Side-chain changes in a minibinder against a STAS/SEC14 domain protein

A tyrosine, the only aromatic residue of the site, stood at one end of a largely helical surface on the STAS/SEC14 domain-containing protein of Pseudodesulfovibrio sp. zrk46. Beyond it lay a mostly nonpolar patch and a group of polar and charged residues. An 84-residue minibinder was varied against this surface. All structures and binding outcomes described here came from computation, and none was measured.

Target sequence: MAVSINFIDKGTYVIAEPDGTISSHEEMTAYAKDIIRGAARLDRKKVLIRGQNITMQLSAYDTIAFAETMDEISLALGGYRIAVVTAEQSAKSRSMIETALVNRSVEYRVCTSEECALGWLRLD

Starting binder sequence: MSLLEKVKKEIEKLREEAKKPLTAKQIKSLRRRIKKLVEEIRESEGKGLTPEEVKENSDELAEIYFAILKEYYRQERERRRRNQ

Predicted complex (target, then binder):
Amino acid sequence: MAVSINFIDKGTYVIAEPDGTISSHEEMTAYAKDIIRGAARLDRKKVLIRGQNITMQLSAYDTIAFAETMDEISLALGGYRIAVVTAEQSAKSRSMIETALVNRSVEYRVCTSEECALGWLRLD
Amino acid sequence: MSLLEKVKKEIEKLREEAKKPLTAKQIKSLRRRIKKLVEEIRESEGKGLTPEEVKENSDELAEIYFAILKEYYRQERERRRRNQ
Repeated sequence: MAVSINFIDKGTYVIAEPDGTISSHEEMTAYAKDIIRGAARLDRKKVLIRGQNITMQLSAYDTIAFAETMDEISLALGGYRIAVVTAEQSAKSRSMIETALVNRSVEYRVCTSEECALGWLRLD
Repeated sequence: MSLLEKVKKEIEKLREEAKKPLTAKQIKSLRRRIKKLVEEIRESEGKGLTPEEVKENSDELAEIYFAILKEYYRQERERRRRNQ
């Protein structure tokens, strides 16, 4: 299973539109690195992720394993501000990831609306 | 003692330790122990644990793990405030 990501440059921020399934911590890590690479390629520090088309099939093992690799990912994301828009039924699981990221110089927020995301990104 | 009983005993021990005030070093130690146990549970599927037991006990460990992580970051925020 793979995730493809469309990036839309909005001038002061970038929109990332991922689509696909994440079914292992390795795939979650690859996805996170692809987001970083896309934002870096466009030289944008603010990222709005339209996460409604991502299916997460991570076991408890995978969520712990991903969180334990977070040091490497958070170094690469220093100075970024990220909001992910997700379906309400998925917000709780993604909030665990938010907890892992918040105190590692990554400003990261899970939202259930684009209005929340734009507010978090200070674009409203 | 069965593998399941060993796993449940260790989870209860981790749960009780996680309720106490913890230093950053102790939190790091607990995170490592939890990761080791969840790996062991996963590798035991079909070798003493059913898929349901793997899922149930791994989910319980994830709860403890993320509670510890949340507390670690709460302490980090408080420490930063004091050092202002």

The starting binder used its second and third helices. On helix 2, V38 and R42 lay against target Y61, while R31 and K35 met target E68. On helix 3, A62, Y65, F66, L69 and Y73 ran across the site from target A60 to target R104. Each design was made from the best one so far, called the parent, and all changes were to the binder.

The design with V38I+Y73K was predicted to bind more tightly than the starting binder. On helix 2, V38 had touched target Y61 and I64, and the larger isoleucine touched target Y61 and A60. On helix 3, Y73 had rested on target N103 and R104, hydrogen bonding to the latter, whereas lysine hydrogen bonded to target S105. Binder F66 also reached target T99, and the backbone of binder L69 bonded to target N103. The helices may have settled more closely, although neither change was isolated. Both were carried forward.

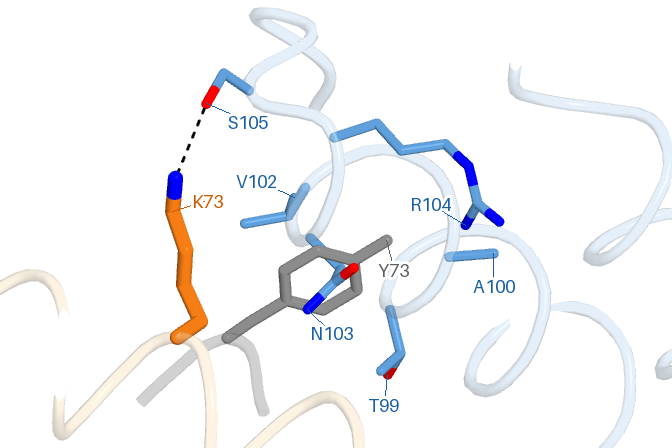
Binder change Y73K near target N103, R104 and S105, with the old side chain in gray, the new one in orange and target residues in blue. In every panel, a dashed line is a polar contact in that particular model; a bond that most other predictions lack is treated as absent in the text.

With R31M+K35L+D59N, predicted affinity was far lower. In the parent, R31 formed a salt bridge with target E68, K35 lay against the same glutamate, and D59 on helix 3 only grazed target A60. The variant could not be placed reliably on the target, so its contacts were unknown. Removing both positive charges beside an acidic residue was a plausible cause. The parent was retained.

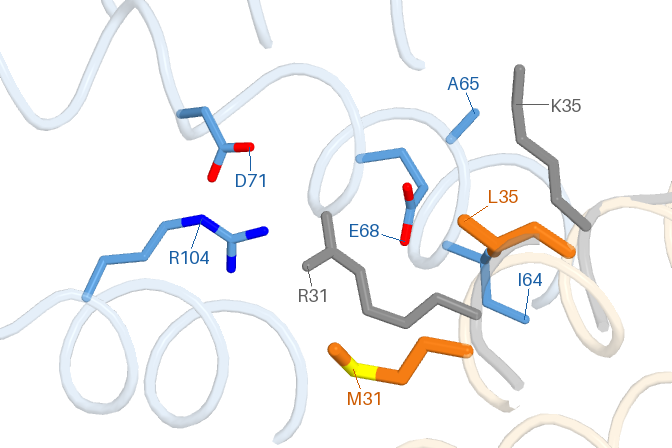
R31M+K35L laid onto the parent's pose, with target I64, E68, D71 and R104.

R42P+K73G was expected to be a weaker binder and was not kept. Proline gave up the contact that R42 had made with target Y61. Glycine lost the hydrogen bond from K73 to target S105 and scarcely reached target N103, against which binder L69 also stopped packing. Both new residues tend to destabilize helices, which may have added to the cost of the missing contacts.

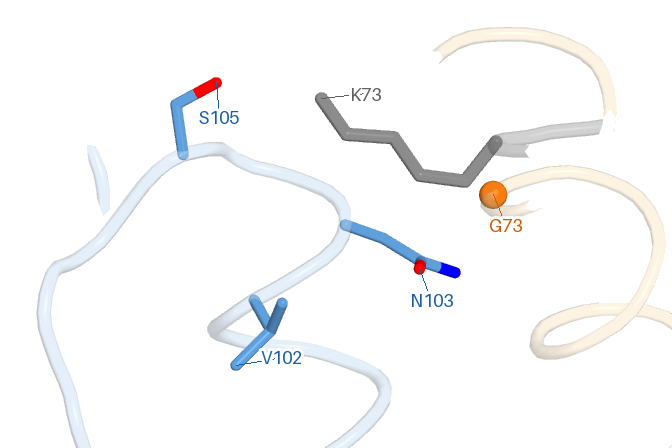
K73G beside target V102, N103 and S105.

The changes E39S+F66I gave a design predicted to bind far more weakly, and the parent stayed. E39 on helix 2 had leaned on target Y61, and the ring of F66 on helix 3 had sat among target T63, A67, M96 and T99. No dependable arrangement emerged for the variant. A shorter, branched isoleucine probably could not span that patch as the flat ring did, though the serine may also have contributed.

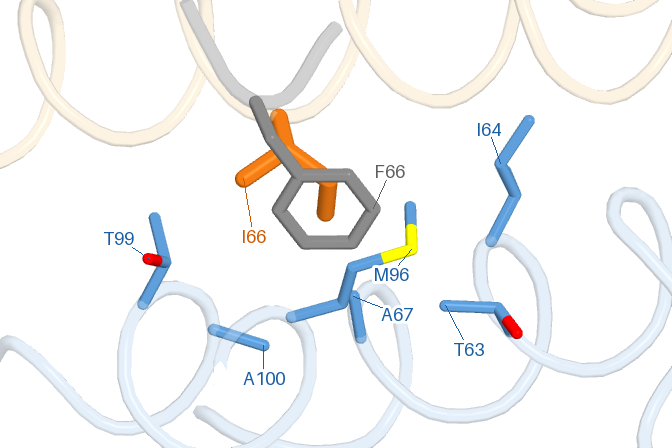
F66I among target T63, I64, A67, M96, T99 and A100.

For R31Y+L69Y, predicted affinity was much lower than the parent's, and both changes were dropped. The first removed the salt bridge to target E68. The second put a bulky ring on helix 3 where leucine had fitted against target N103 and bonded to it through the backbone. Crowding or the lost charge could have been responsible, but the variant's position on the target was too uncertain to tell.

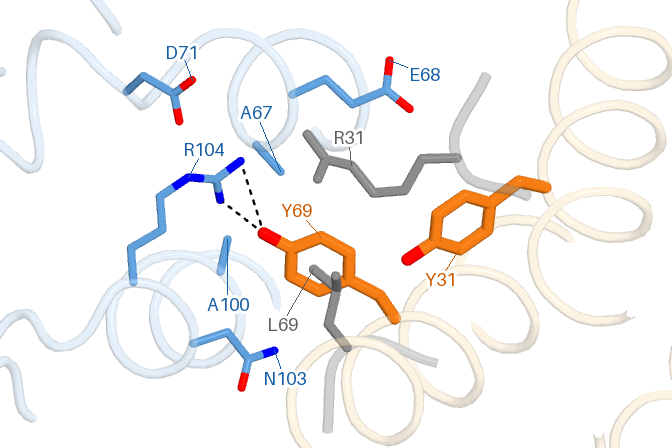
R31Y+L69Y with target E68, D71, A100, N103 and R104.

E39D+R42L was predicted to bind far more weakly and was set aside. Both helix 2 positions had contacted target Y61. Leucine still did, but the shorter aspartate hardly reached the ring. Elsewhere, binder I38 lost target A60 and binder R31 no longer packed against target E68, while binder F66 gained target I64. This suggested a shift of helix 2, although such modest differences did not fully explain so large a drop.

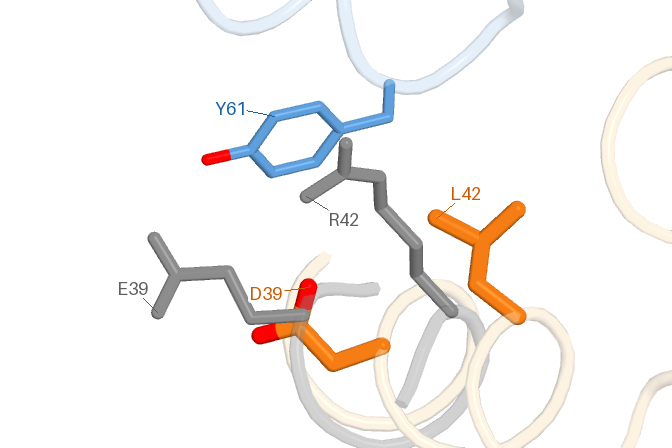
E39D+R42L next to target Y61.

G48E+L69D+K70R was expected to be a stronger binder. Where L69 had offered target N103 packing and a backbone hydrogen bond, aspartate hydrogen bonded to that residue and formed a salt bridge with target R104. Its neighbor on helix 3 moved from target T99, as lysine, to target N103, as arginine. Loop position 48 made no lasting contact before or after. Binder K35 also gained a salt bridge to target E68 and a contact with target I64. A small acidic residue plausibly suited this polar end of the site better than leucine, but the credit belonged to the three changes together. This design became the parent.

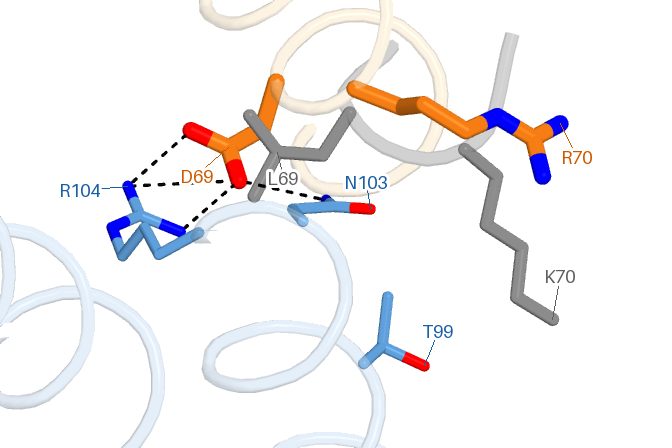
L69D+K70R with target T99, N103 and R104.

I38L+R70K left predicted affinity about the same. I38 had rested on target Y61, whereas leucine only brushed target I64. Lysine at position 70 lay against target N103, as arginine had. Both positions appeared to tolerate a similar side chain, and the parent was kept.

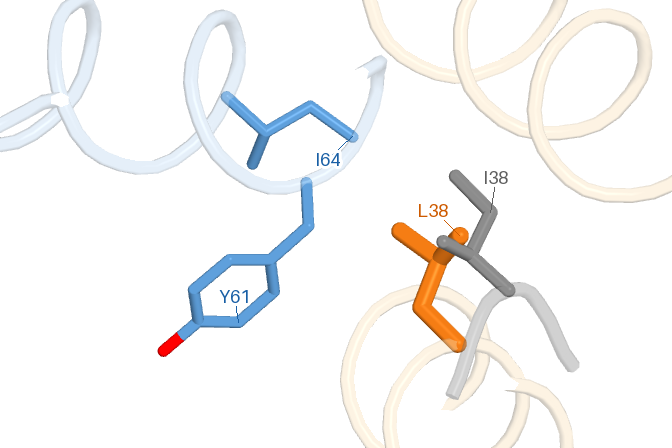
I38L beside target Y61 and I64.

The design carrying D59T+Y65T+F66W was predicted to bind much more weakly and was discarded. All three positions lay on helix 3. D59 had touched target K92, Y65 had covered target I64 and hydrogen bonded to target E68, and F66 had been surrounded by target T63, I64, A67, M96, T99 and A100. The variant had no reliable placement. Threonine was probably too short to replace the tyrosine, and tryptophan may have been too large for the space that phenylalanine filled.

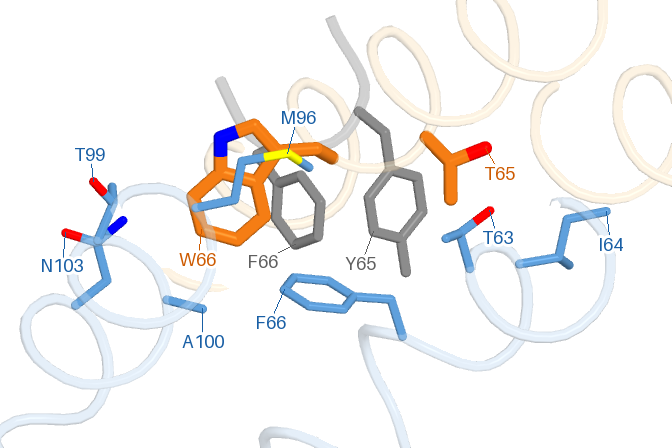
Y65T+F66W with target T63, I64, M96, T99, A100 and N103.

With R42F+S58I+R70T, the binder was predicted to bind about as tightly as the parent, which remained in place. Phenylalanine took over the arginine's contact with target Y61, and position 58 on helix 3 stayed at the fringe, near target A60. Threonine at 70 replaced packing against target N103 with a hydrogen bond. Binder A62 gained target I64, but the salt bridges from binder R31 to target E68 and from binder K73 to target D71 disappeared. Gains and losses may have balanced.

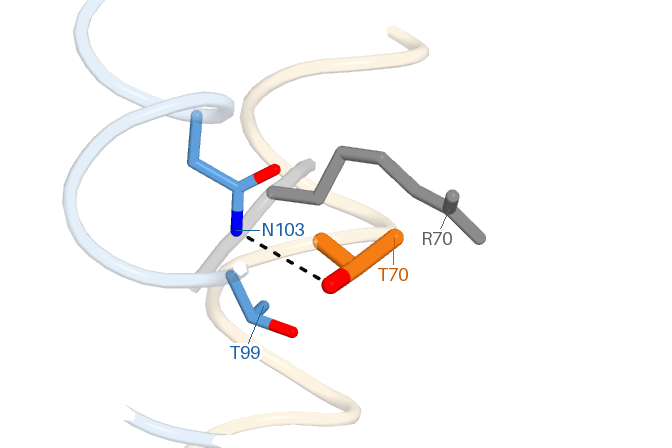
R70T near target T99 and N103.

Predicted affinity was higher with K6E+A24R+R31L+E63M, and all four changes were carried forward. Positions 6 on helix 1 and 24 on helix 2 had no persistent contact with the target in either form. R31 had paired with target E68 but also sat near the like charge of target R104, and leucine engaged neither. On helix 3, E63 gave up a salt bridge to target K92 for a methionine that just skimmed target M96. The contacts did not readily explain the gain. Relief of repulsion was one possibility, with binder K35 still present to pair with target E68.

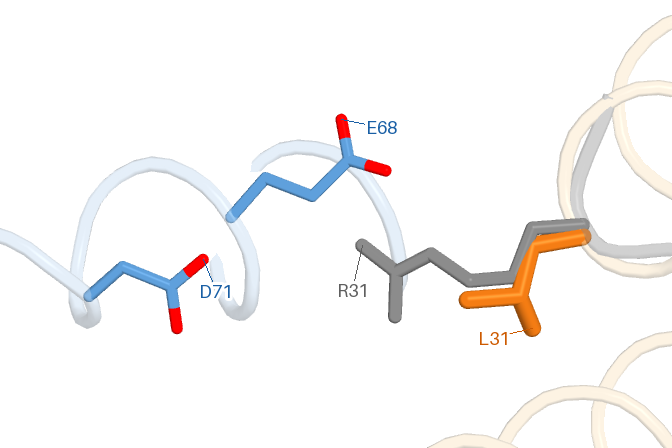
R31L near target E68 and D71.

M63K+D69E+K73Y was predicted to bind more weakly and was not adopted. Position 63 still made only glancing contact with target M96, and glutamate at 69 preserved the aspartate's bonds to target N103 and R104. Tyrosine at 73 exchanged the lysine's salt bridge to target D71 for hydrogen bonds to target D71 and R104. Binder Y65 also lost its hydrogen bond to target E68. Poorer pairing with these two acidic residues might have accounted for the decline.

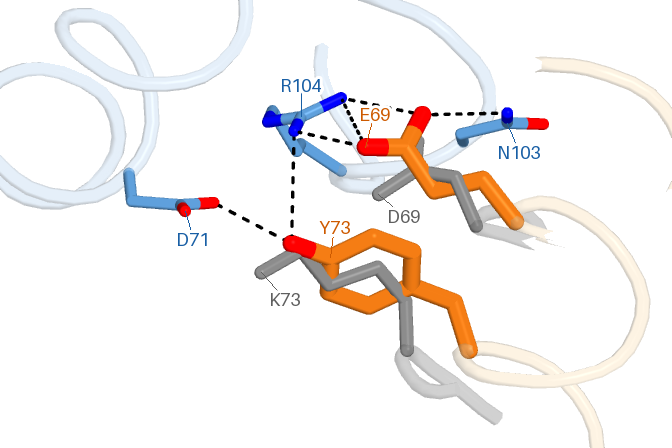
D69E+K73Y with target D71, N103 and R104.

D59Y+A62I was expected to be a far weaker binder, so the parent stood. Both helix 3 positions had touched target M96, and the larger replacements kept that contact, with tyrosine adding target K92 and isoleucine adding target A60. On helix 2, however, I38 and R42 both came away from target Y61, and K35 stopped packing against target E68. Extra bulk under helix 3 may have levered the neighboring helix out of position.

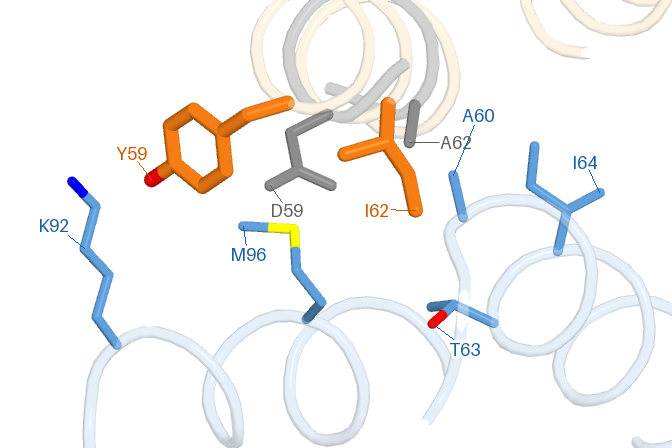
D59Y+A62I with target A60, T63, I64, K92 and M96.

For K35Y+K73E, predicted affinity was far lower, and neither change was kept. Tyrosine at 35 retained the lysine's packing against target I64 and E68 and added target A65, but it could not form the salt bridge to target E68. Glutamate at 73 touched only target N103, losing the salt bridge to target D71 and the contact with target R104. The added packing apparently did not compensate for depriving both acidic residues of their positive partners.

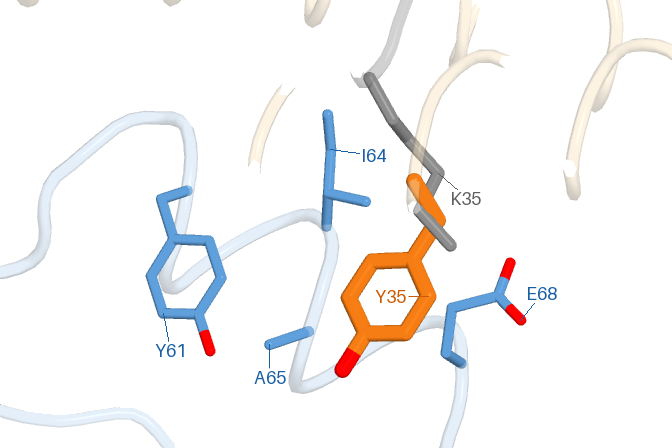
K35Y beside target Y61, I64, A65 and E68.

The combination A62Y+F66Y+R70N was predicted to bind far more weakly and was rejected. In the parent, A62 lay against target M96, F66 filled the adjoining nonpolar patch, and R70 rested on target N103. The new contacts could not be assigned with confidence. A large ring in place of alanine probably crowded the interface, and the hydroxyl added at 66 may have been costly to bury.

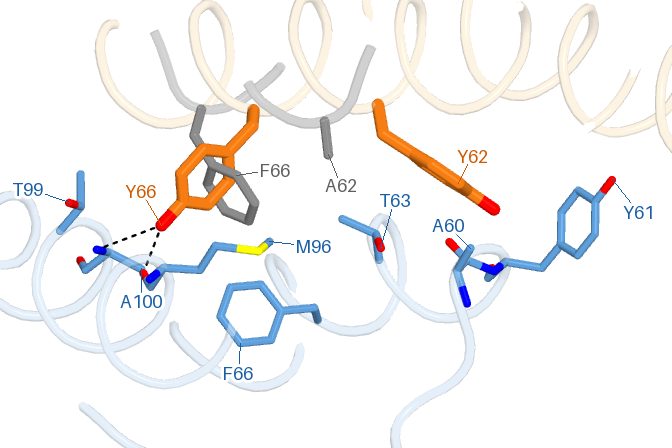
A62Y+F66Y with target A60, Y61, T63, M96, T99 and A100.

A62E+F66Y+D69T+R77L was expected to be a much weaker binder, leaving the parent unchanged. These helix 3 changes put a charge where alanine had met target M96 and a hydroxyl on the central ring. They also removed the aspartate that paired with target R104 and the arginine that hydrogen bonded to the backbone of target N103. No trustworthy complex was obtained. Adding polarity at the nonpolar center and removing it from the polar end could both have mattered.

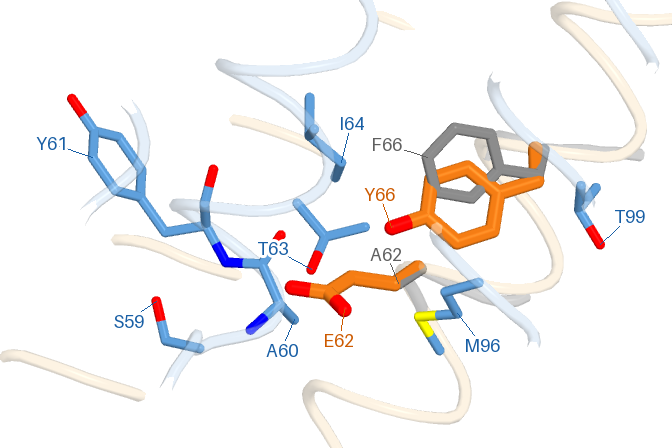
A62E+F66Y laid onto the parent's pose, with target A60, Y61, T63, I64, M96 and T99.

The best design overall was the one produced by K6E+A24R+R31L+E63M, which also inherited V38I+Y73K and G48E+L69D+K70R. It was predicted to bind far more tightly than the starting binder, and its interface was modelled with confidence.

Final binder sequence: MSLLEEVKKEIEKLREEAKKPLTRKQIKSLLRRIKKLIEEIRESEGKELTPEEVKENSDELAMIYFAIDREYKRQERERRRRNQ

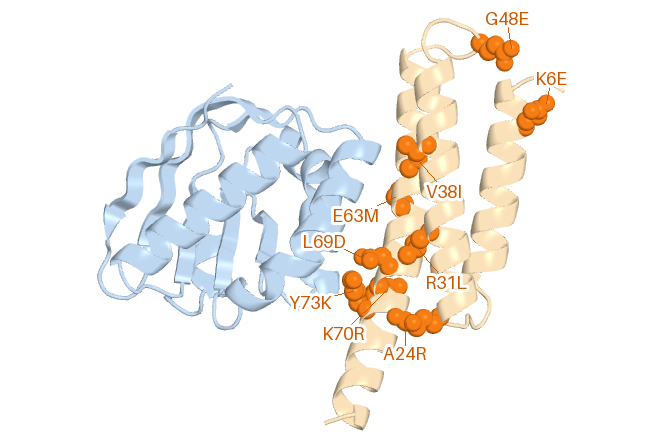
The whole final complex, with the target in pale blue, the binder in pale orange and the side chains that differ from the start as orange spheres.

The predictions favored a nonpolar center flanked by matched charges, although changes always came in groups and the role of each residue remained an inference. At the center, they favored phenylalanine at binder position 66, set among target T63, I64, A67, M96, T99 and A100, with a small alanine at 62 and a tyrosine at 65 reaching target I64 and E68. Target Y61 was covered by an aliphatic residue at binder position 38 and by arginine at 42, where phenylalanine also seemed acceptable. On the polar side, the preferred pairs were binder K35 with target E68, binder K73 with target D71, and binder D69 with target R104. Binder R77 and the more tolerant position 70 engaged target N103. Lower predicted affinity accompanied isoleucine, tryptophan or tyrosine at binder position 66, bulk or charge at 62, proline or glycine in the contacting helices, and the loss of the lysines facing the target's acidic residues.